Substitutions in a minibinder for a flatworm Par3/HAL domain protein

The target is a Par3/HAL N-terminal domain-containing protein from Platyhelminthes, the flatworms, and the sequence used may be just one of its domains. Its binding site combines helices with a strand and nearby loops.

Target sequence: MKLTVCFGDTKVVVPCGSGDISVRNLAFNSLKRVRNTLPKLGPHDRVVVHSVTIARDGGILDWDDLVRDVLDDRELVLSILVDIIFVVTFQC

Starting binder, 69 residues: PSLEEMEIMANIAQEIIDILLDKDETSVSISTIKRMVKKQVFKSKKLAVMIVAKTLEAVGVKVDYSDNQ

A model of the two together, with the target as the first chain:
């Protein structure tokens, strides 16, 4: 199966085999792929995936869900990239 | 934590994420976090470890708390 992960206007296709990977693995694979396609815009390229949602219905996915259990083949997934400093501040 | 301390914690978390991406891994041990925090100046290293660990979990990293020390 294949999924398309959308970071705003930037889309990356992630091959998932049978879908026996976790949502966290999907997010990390998509982050690695998008880092190779985004232009370098400044001295701090420390963006991370904050959340993963189903484009069809806005359903928020758990990191430990299996992709095949929660997503259909060729489905669109929305992901938000944030500067990790914002995540640090929320933990304080 | 001060703004300076939060920036240091962000840099530690990002370095861990960069290492995990290079290795195609999604988990890190708590002992790795402790070692990286130990190299830096914090008012409370225990608090800094906790914040880094929580930050990593929030962005999809699995933190393994079953380390040797």
């Amino acid at each position: 199966m294949k999924l398309t992960v959308c970071f705003g206007d930037t889309k990356v296709v992630v091959p998932c085999g049978s879908g026996d990977i976790s949502v966290r693995n999907l997010a990390f694979n998509s982050l690695k792929r998008v880092r190779n396609t985004l232009p370098k815009l400044g001295p701090h390229d420390r963006v991370v995936v904050h959340s993963v949602t189903i484009a069809r219905d806005g359903g928020i996915l758990d990191w430990d869900d299996l992709v095949r259990d929660v997503l259909d083949d060729r489905e669109l997934v929305l992901s938000i990239l944030v500067d990790i400093i914002f995540v640090v501040t929320f933990q304080c | 934590p001060s703004l300076e301390e939060m920036e240091i914690m962000a840099n530690i978390a990002q370095e861990i994420i960069d290492i995990l991406l290079d290795k195609d891994e999604t988990s890190v041990s708590i002992s790795t976090i402790k070692r990286m925090v130990k190299k830096q100046v914090f008012k409370s290293k225990k608090l800094a470890v906790m914040i880094v660990a929580k930050t990593l979990e929030a962005v999809g990293v699995k933190v393994d708390y079953s380390d040797n020390q």

The starting binder faces the site mainly with its first and third helices. On the target, Arg24, Phe28, Lys32 and Arg35 form one helical stretch, Arg46 and Val48 lie along a loop and strand, and Ile84, Ile85, Val87 and Val88 form a hydrophobic patch near the chain's end.

All structures here are computed, and each binding outcome comes from scoring a predicted interface, not from measurement. Every substitution is in the binder, and each variant is built on and compared with the current lead, initially the starting design.

What does A10L+A13T+I51V+K62Q do to the starting design?

Prediction: The variant binds more weakly. In the first helix, Leu10 reaches beyond the target's Ile85 to Arg46 and Ile84, while Thr13 stays against Ile84. However, binder residues Met6 and Met9 leave target Val88, and binder Glu7 loses its salt bridge to target Arg46. Added bulk may displace the helix, though no substitution is tested alone.

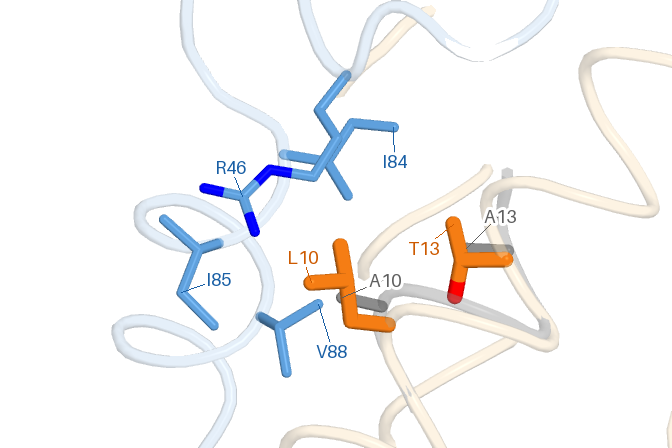
A10L and A13T near target Arg46, Ile84, Ile85 and Val88, with old side chains gray, new ones orange and target residues blue. Only one of the repeated predictions is pictured each time, with dashes for its possible hydrogen bonds; the text counts only contacts that most of the models share.

How does M6T+Q14M+L21A+T55D compare?

Prediction: It underperforms in silico. Met14 adds contact with target Val48 and Ile84, but Thr6 reaches less of the target than methionine does. Ala21 gives up leucine's hold on target Phe28, Leu31 and Arg35, and Asp55 puts a charge against target Val87 and Val88. Lost packing and a poorly solvated charge are both plausible costs.

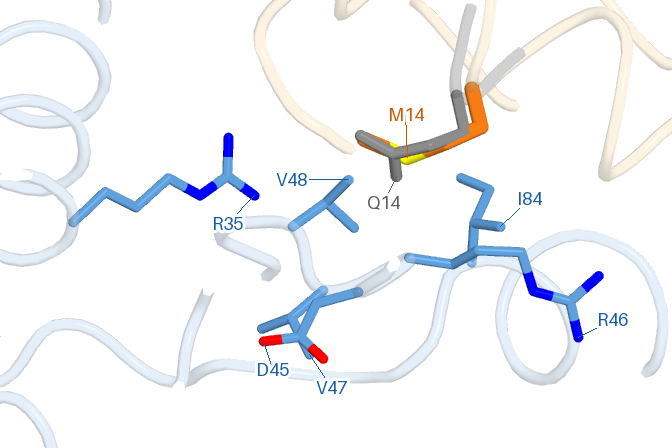
Q14M with target Arg46, Val48 and Ile84.

What happens with M6K+I19T+T55A+K62I?

Prediction: The modelled interface improves, and this variant becomes the current lead. In the third helix, Ala55 keeps contact with target Val87 and Val88, while binder Val59 takes over its contact with Ile84. Ile62, on a strand, rests against target Arg24, which lysine only grazes. Lys6 retains only target Cys92, and Thr19 makes no lasting contact. Removing a polar group from the hydrophobic patch, or a positive charge near arginine, could explain the gain.

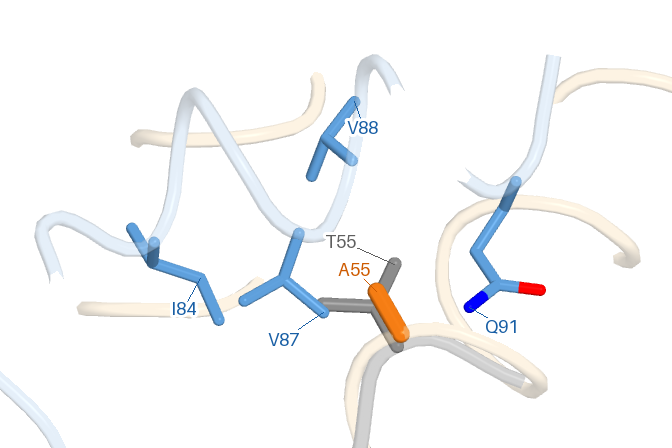
T55A beside target Ile84, Val87, Val88 and Gln91.

How does the first helix respond to A13Y+D18W?

Prediction: The complex is greatly destabilized. Tyr13 extends from target Ile84 to Val87, and Trp18 lies against target Arg35 in place of aspartate's salt bridge. The missing charge pair or crowding by the rings may be responsible.

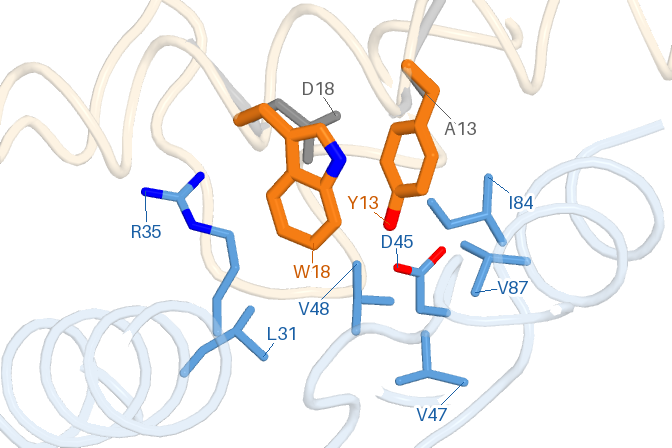
A13Y and D18W among target Arg35, Ile84 and Val87.

What about D67G, near the binder's end?

Prediction: Binding is essentially unchanged, and the current lead stays. Neither aspartate nor glycine at this loop position touches the target consistently.

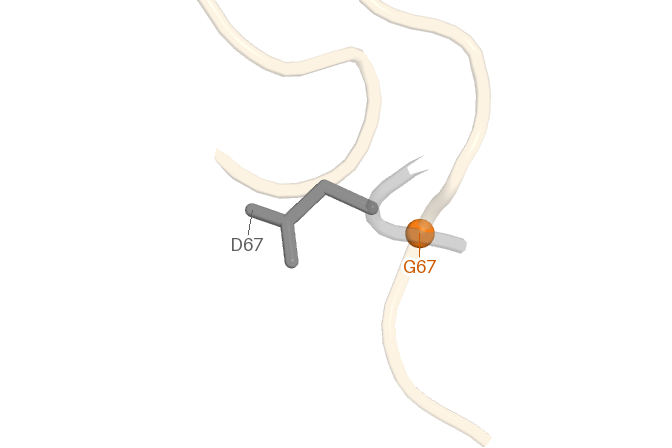
D67G, with no target residue close enough to draw.

What follows from K54Q in the third helix?

Prediction: The variant is about level by the score and is not kept. Glutamine lies against target Gln91 as lysine does, suggesting that this contact needs no positive charge.

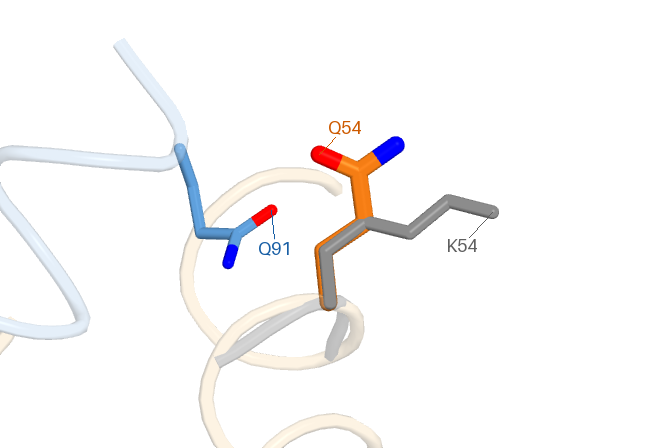
K54Q next to target Gln91.

How does A10R+E25A+K54P+G60A fare?

Prediction: It is far inferior by the score, and the model cannot place it reliably. In the current lead, Ala10 touches target Ile85, Glu25 grazes Phe28, Lys54 meets Gln91, and the backbone of Gly60 hydrogen-bonds to Arg24. Arginine brings bulk and charge, proline disrupts helices, and alanine restricts a glycine loop, so several causes are possible.

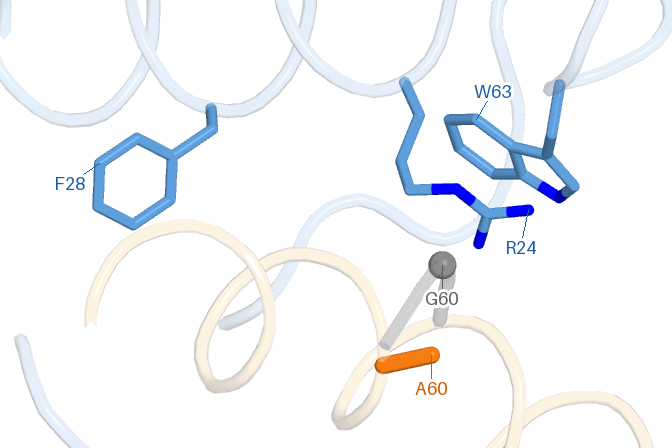
G60A near target Arg24, Phe28 and Trp63.

What is the effect of K6Y+Q14N+I17V+L21P, all in the first helix?

Prediction: The modelled interface deteriorates sharply. Tyr6 adds contact with target Val88 and Thr89, while Asn14 and Val17 stay against target Arg46 and Val48, respectively. Pro21, however, loses leucine's contacts with target Phe28, Leu31 and Arg35 and its backbone hydrogen bond to Lys32. As with Ala21, this suggests that leucine's reach matters, and proline may also distort the helix.

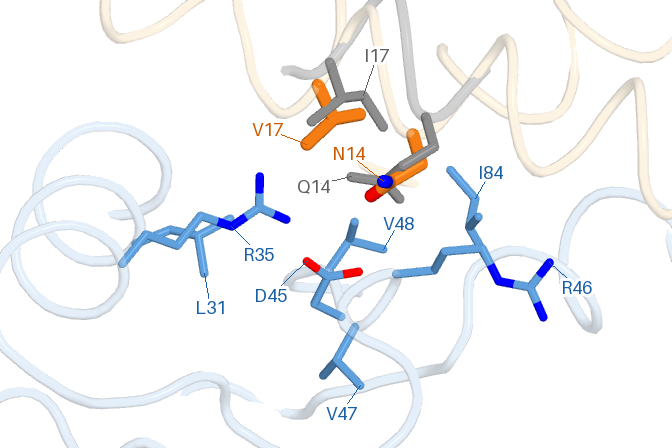
Q14N and I17V near target Arg46, Val47 and Val48.

Where does N11D+G60Y leave the complex?

Prediction: Binding is much weaker. Asp11 turns a hydrogen bond with target Arg46 into a salt bridge. Tyr60 keeps the backbone bond to target Arg24 and spreads over Phe28, Leu31, Val49 and Trp63. Meanwhile, binder Thr26, Val59 and Tyr60's other neighbor, Val61, each lose contact with part of the site. The ring may wedge the surfaces apart, so extra contacts need not mean a better fit.

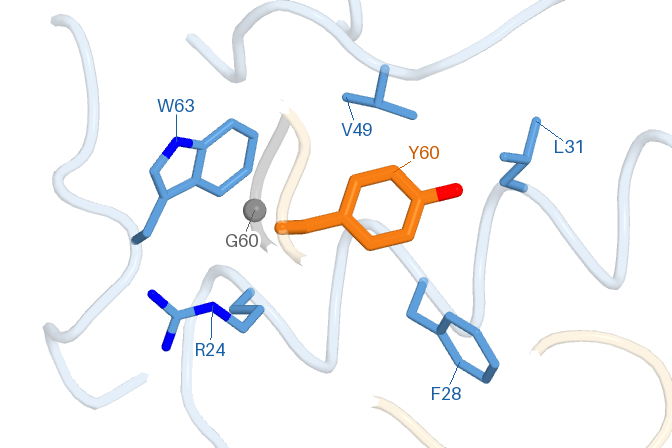
G60Y among target Arg24, Phe28, Leu31, Val49 and Trp63.

What does I17V do on its own?

Prediction: It stabilizes the complex and joins the current lead. Valine, one carbon smaller, still meets target Val48. Binder Ala10 now touches target Arg46 and binder Asp22 forms a salt bridge with target Arg35, although binder Val59 leaves Ile84. The shorter side chain may let the first helix settle more snugly, a benefit apparently masked earlier by the accompanying substitutions.

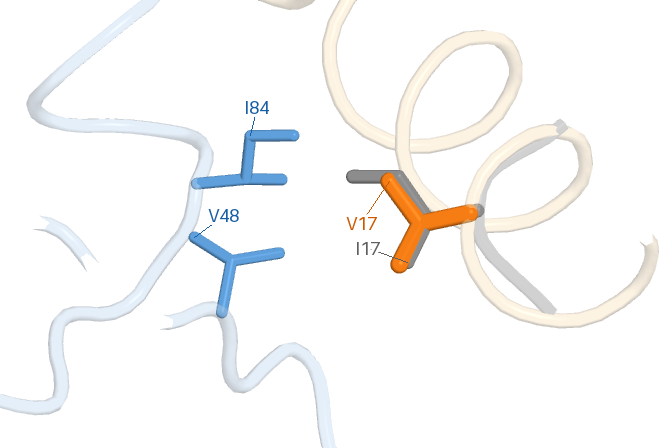
I17V beside target Val48 and Ile84.

How does I51L+V61R measure up?

Prediction: Binding hardly shifts, so neither substitution is carried forward. Leu51 adds target Gln91 to its contact with Cys92, and Arg61 lies against target Phe28 as valine does. Binder Asp22 gains a backbone hydrogen bond to target Lys32, while binder Lys6 and Ala55 lose Cys92 and Val87, respectively. These changes may offset one another.

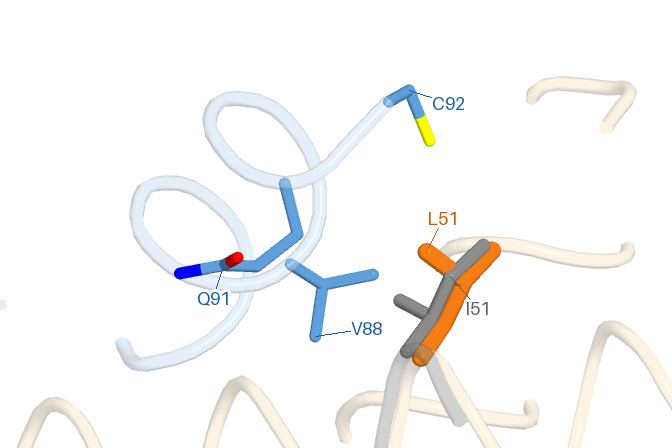
I51L near target Val88, Gln91 and Cys92.

What comes of I51H+V59W in the third helix?

Prediction: The variant underperforms badly in silico. His51 keeps the contact with target Cys92, and Trp59 adds target Ile84 to Val48 and Val87. The first helix loses the links from Ala10 to target Arg46 and from Asp22 to target Arg35. Tryptophan may be too large for this hydrophobic recess, though histidine could share the blame.

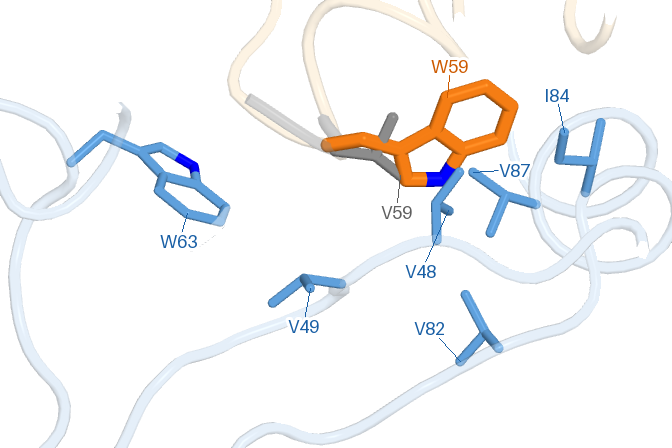
V59W among target Val48, Trp63, Ile84 and Val87.

How is binding affected by A10V?

Prediction: It weakens. Valine keeps target Ile85 and gains Val88, but leaves Arg46. Binder Met9 loses Val88, and the salt bridges from binder Glu7 and Asp22 disappear. Together with the leucine and arginine variants, this single substitution suggests that position 10 has little room beyond alanine.

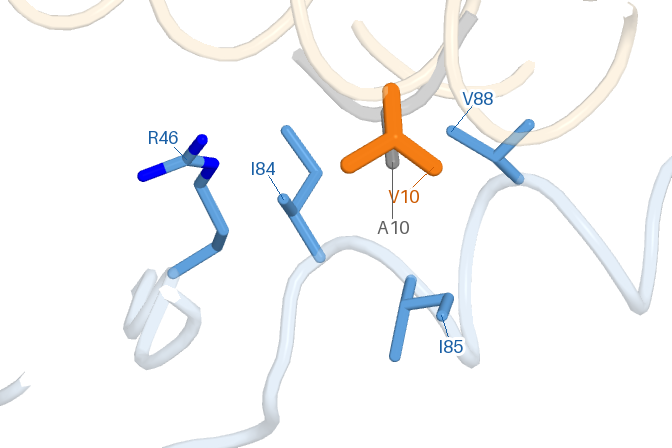
A10V beside target Arg46, Ile85 and Val88.

What does the model make of A13W+A55R+A58L+V59R?

Prediction: The variant is greatly inferior by the score, with no dependable binding arrangement. In the current lead, Ala13, Ala55 and Val59 together cover target Val48, Ile84, Val87 and Val88, with Ala58 at the margin. Larger side chains, including charged ones, probably overfill this hydrophobic surface.

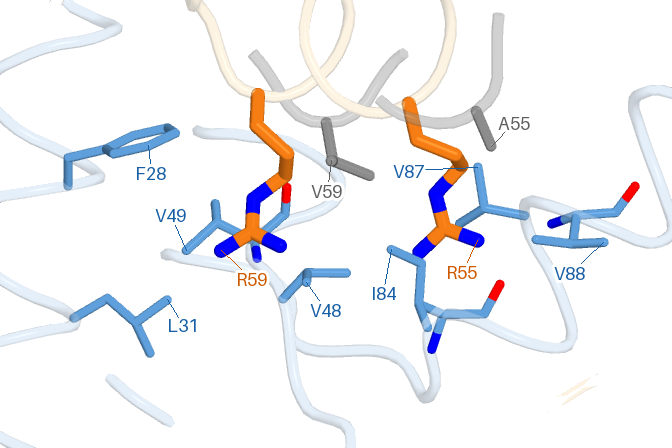
A55R and V59R, laid onto the earlier design's pose, near target Val48, Ile84, Val87 and Val88.

How about Q14R+K54M+V59A+I62Y?

Prediction: The complex is destabilized. Arg14 loses glutamine's hydrogen bond to the backbone of target Val47 and brings positive charge beside target Arg46. Ala59 keeps target Val48 but no longer reaches Val87. Met54 and Tyr62 retain their target partners, Gln91 and Arg24. The changes at 14 and 59 are the likelier costs, but neither is isolated.

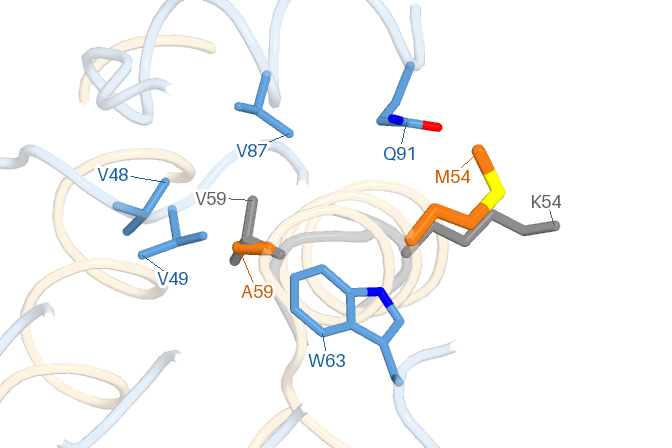
V59A and K54M near target Val48, Val87 and Gln91.

What results from K46G+V61Y?

Prediction: The variant binds more tightly and becomes the current lead. Binder position 46, in the third helix, has no persistent target contact with either side chain. Tyr61, in a loop, meets target Phe28 just as valine does. Aromatic packing may help, but the unchanged partners neither explain the gain nor show which substitution supplies it.

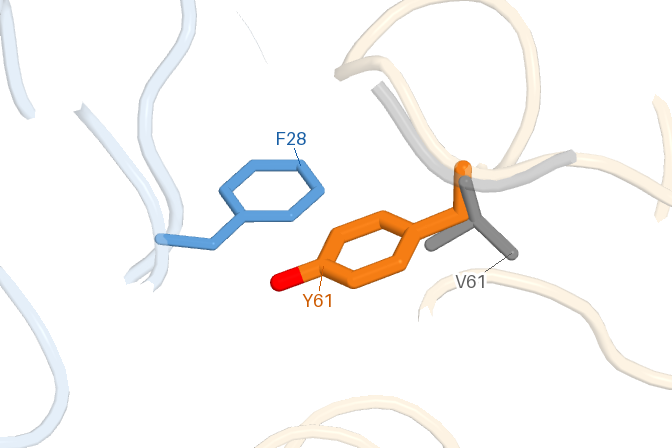
V61Y against target Phe28.

What happens when D22E+Y61V is applied?

Prediction: The modelled interface deteriorates. Asp22 has a salt bridge to target Arg35 and a backbone hydrogen bond to target Lys32, whereas Glu22 merely brushes Lys32. Val61 still touches target Phe28, but binder Gln14 loses its bond to target Val47. Aspartate's shorter reach may suit this spot, although removing the tyrosine could also contribute.

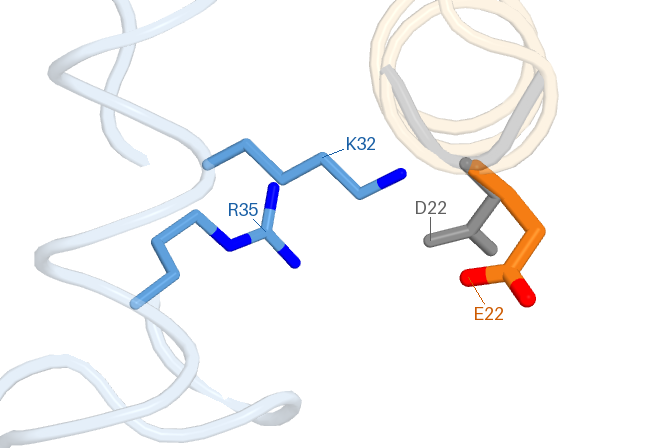
D22E near target Lys32 and Arg35.

What does G60S do in the loop after the third helix?

Prediction: Binding is far weaker, and no trustworthy pose emerges. Glycine's backbone hydrogen-bonds to target Arg24 in the current lead. The alanine and tyrosine variants also fare very poorly, and serine now isolates the position. The loop may need a backbone shape that glycine adopts most easily, or may lack room for a side chain.

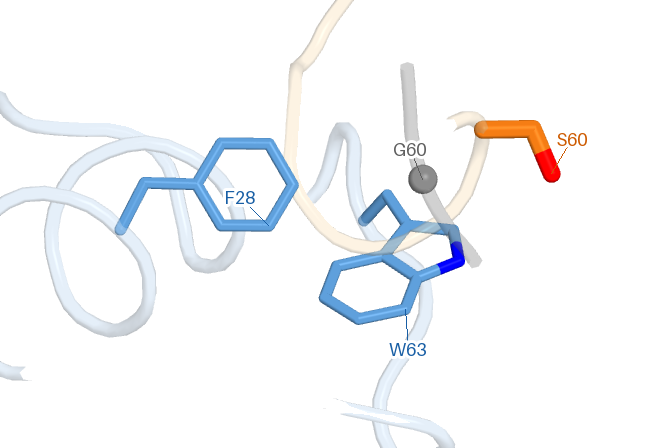
G60S, laid onto the earlier design's pose, near target Phe28 and Trp63.

The best design overall carries M6K+I17V+I19T+K46G+T55A+V61Y+K62I. Its interface is modelled with confidence, and it is predicted to bind far more tightly than the starting design.

Final sequence: PSLEEKEIMANIAQEIVDTLLDKDETSVSISTIKRMVKKQVFKSKGLAVMIVAKALEAVGYIVDYSDNQ

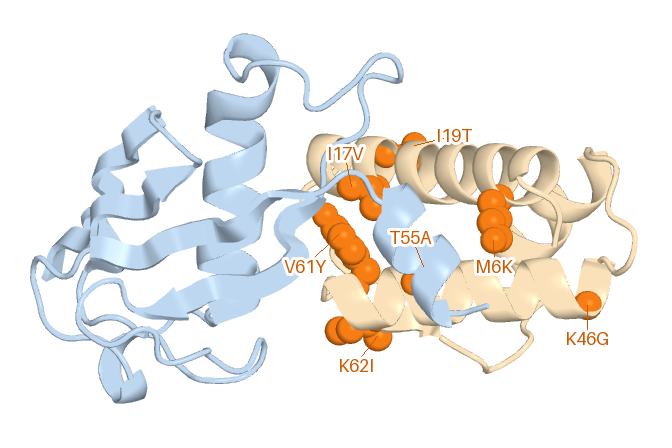
The final complex, with the target pale blue, the binder pale orange and side chains that differ from the start as orange spheres.

For this target, the predictions favor compact, nonpolar side chains against its Val48 and its patch from Ile84 to Val88: alanine at binder positions 10, 13 and 55, and valine at 17 and 59. Across the site, they favor binder Leu21 and Tyr61 against target Phe28, with Gly60 and Ile62 beside target Arg24. Polar partners complete the modelled interface. Binder Glu7 and Asn11 engage target Arg46, binder Gln14 bonds to the Val47 backbone, and binder Asp18, Asp22 and Asp24 meet target Arg35 and Lys32.

The evidence is clearest for Ala10, Val17 and Gly60, each tested by a single substitution, while the other preferences rest on combinations or modelled contacts. Binder positions 54 and 67 tolerate glutamine and glycine, respectively. The predictions argue against bulky or charged groups on the hydrophobic patch, proline within the contacting helices, loss of the aspartates facing target Arg35, and replacement of binder Gly60.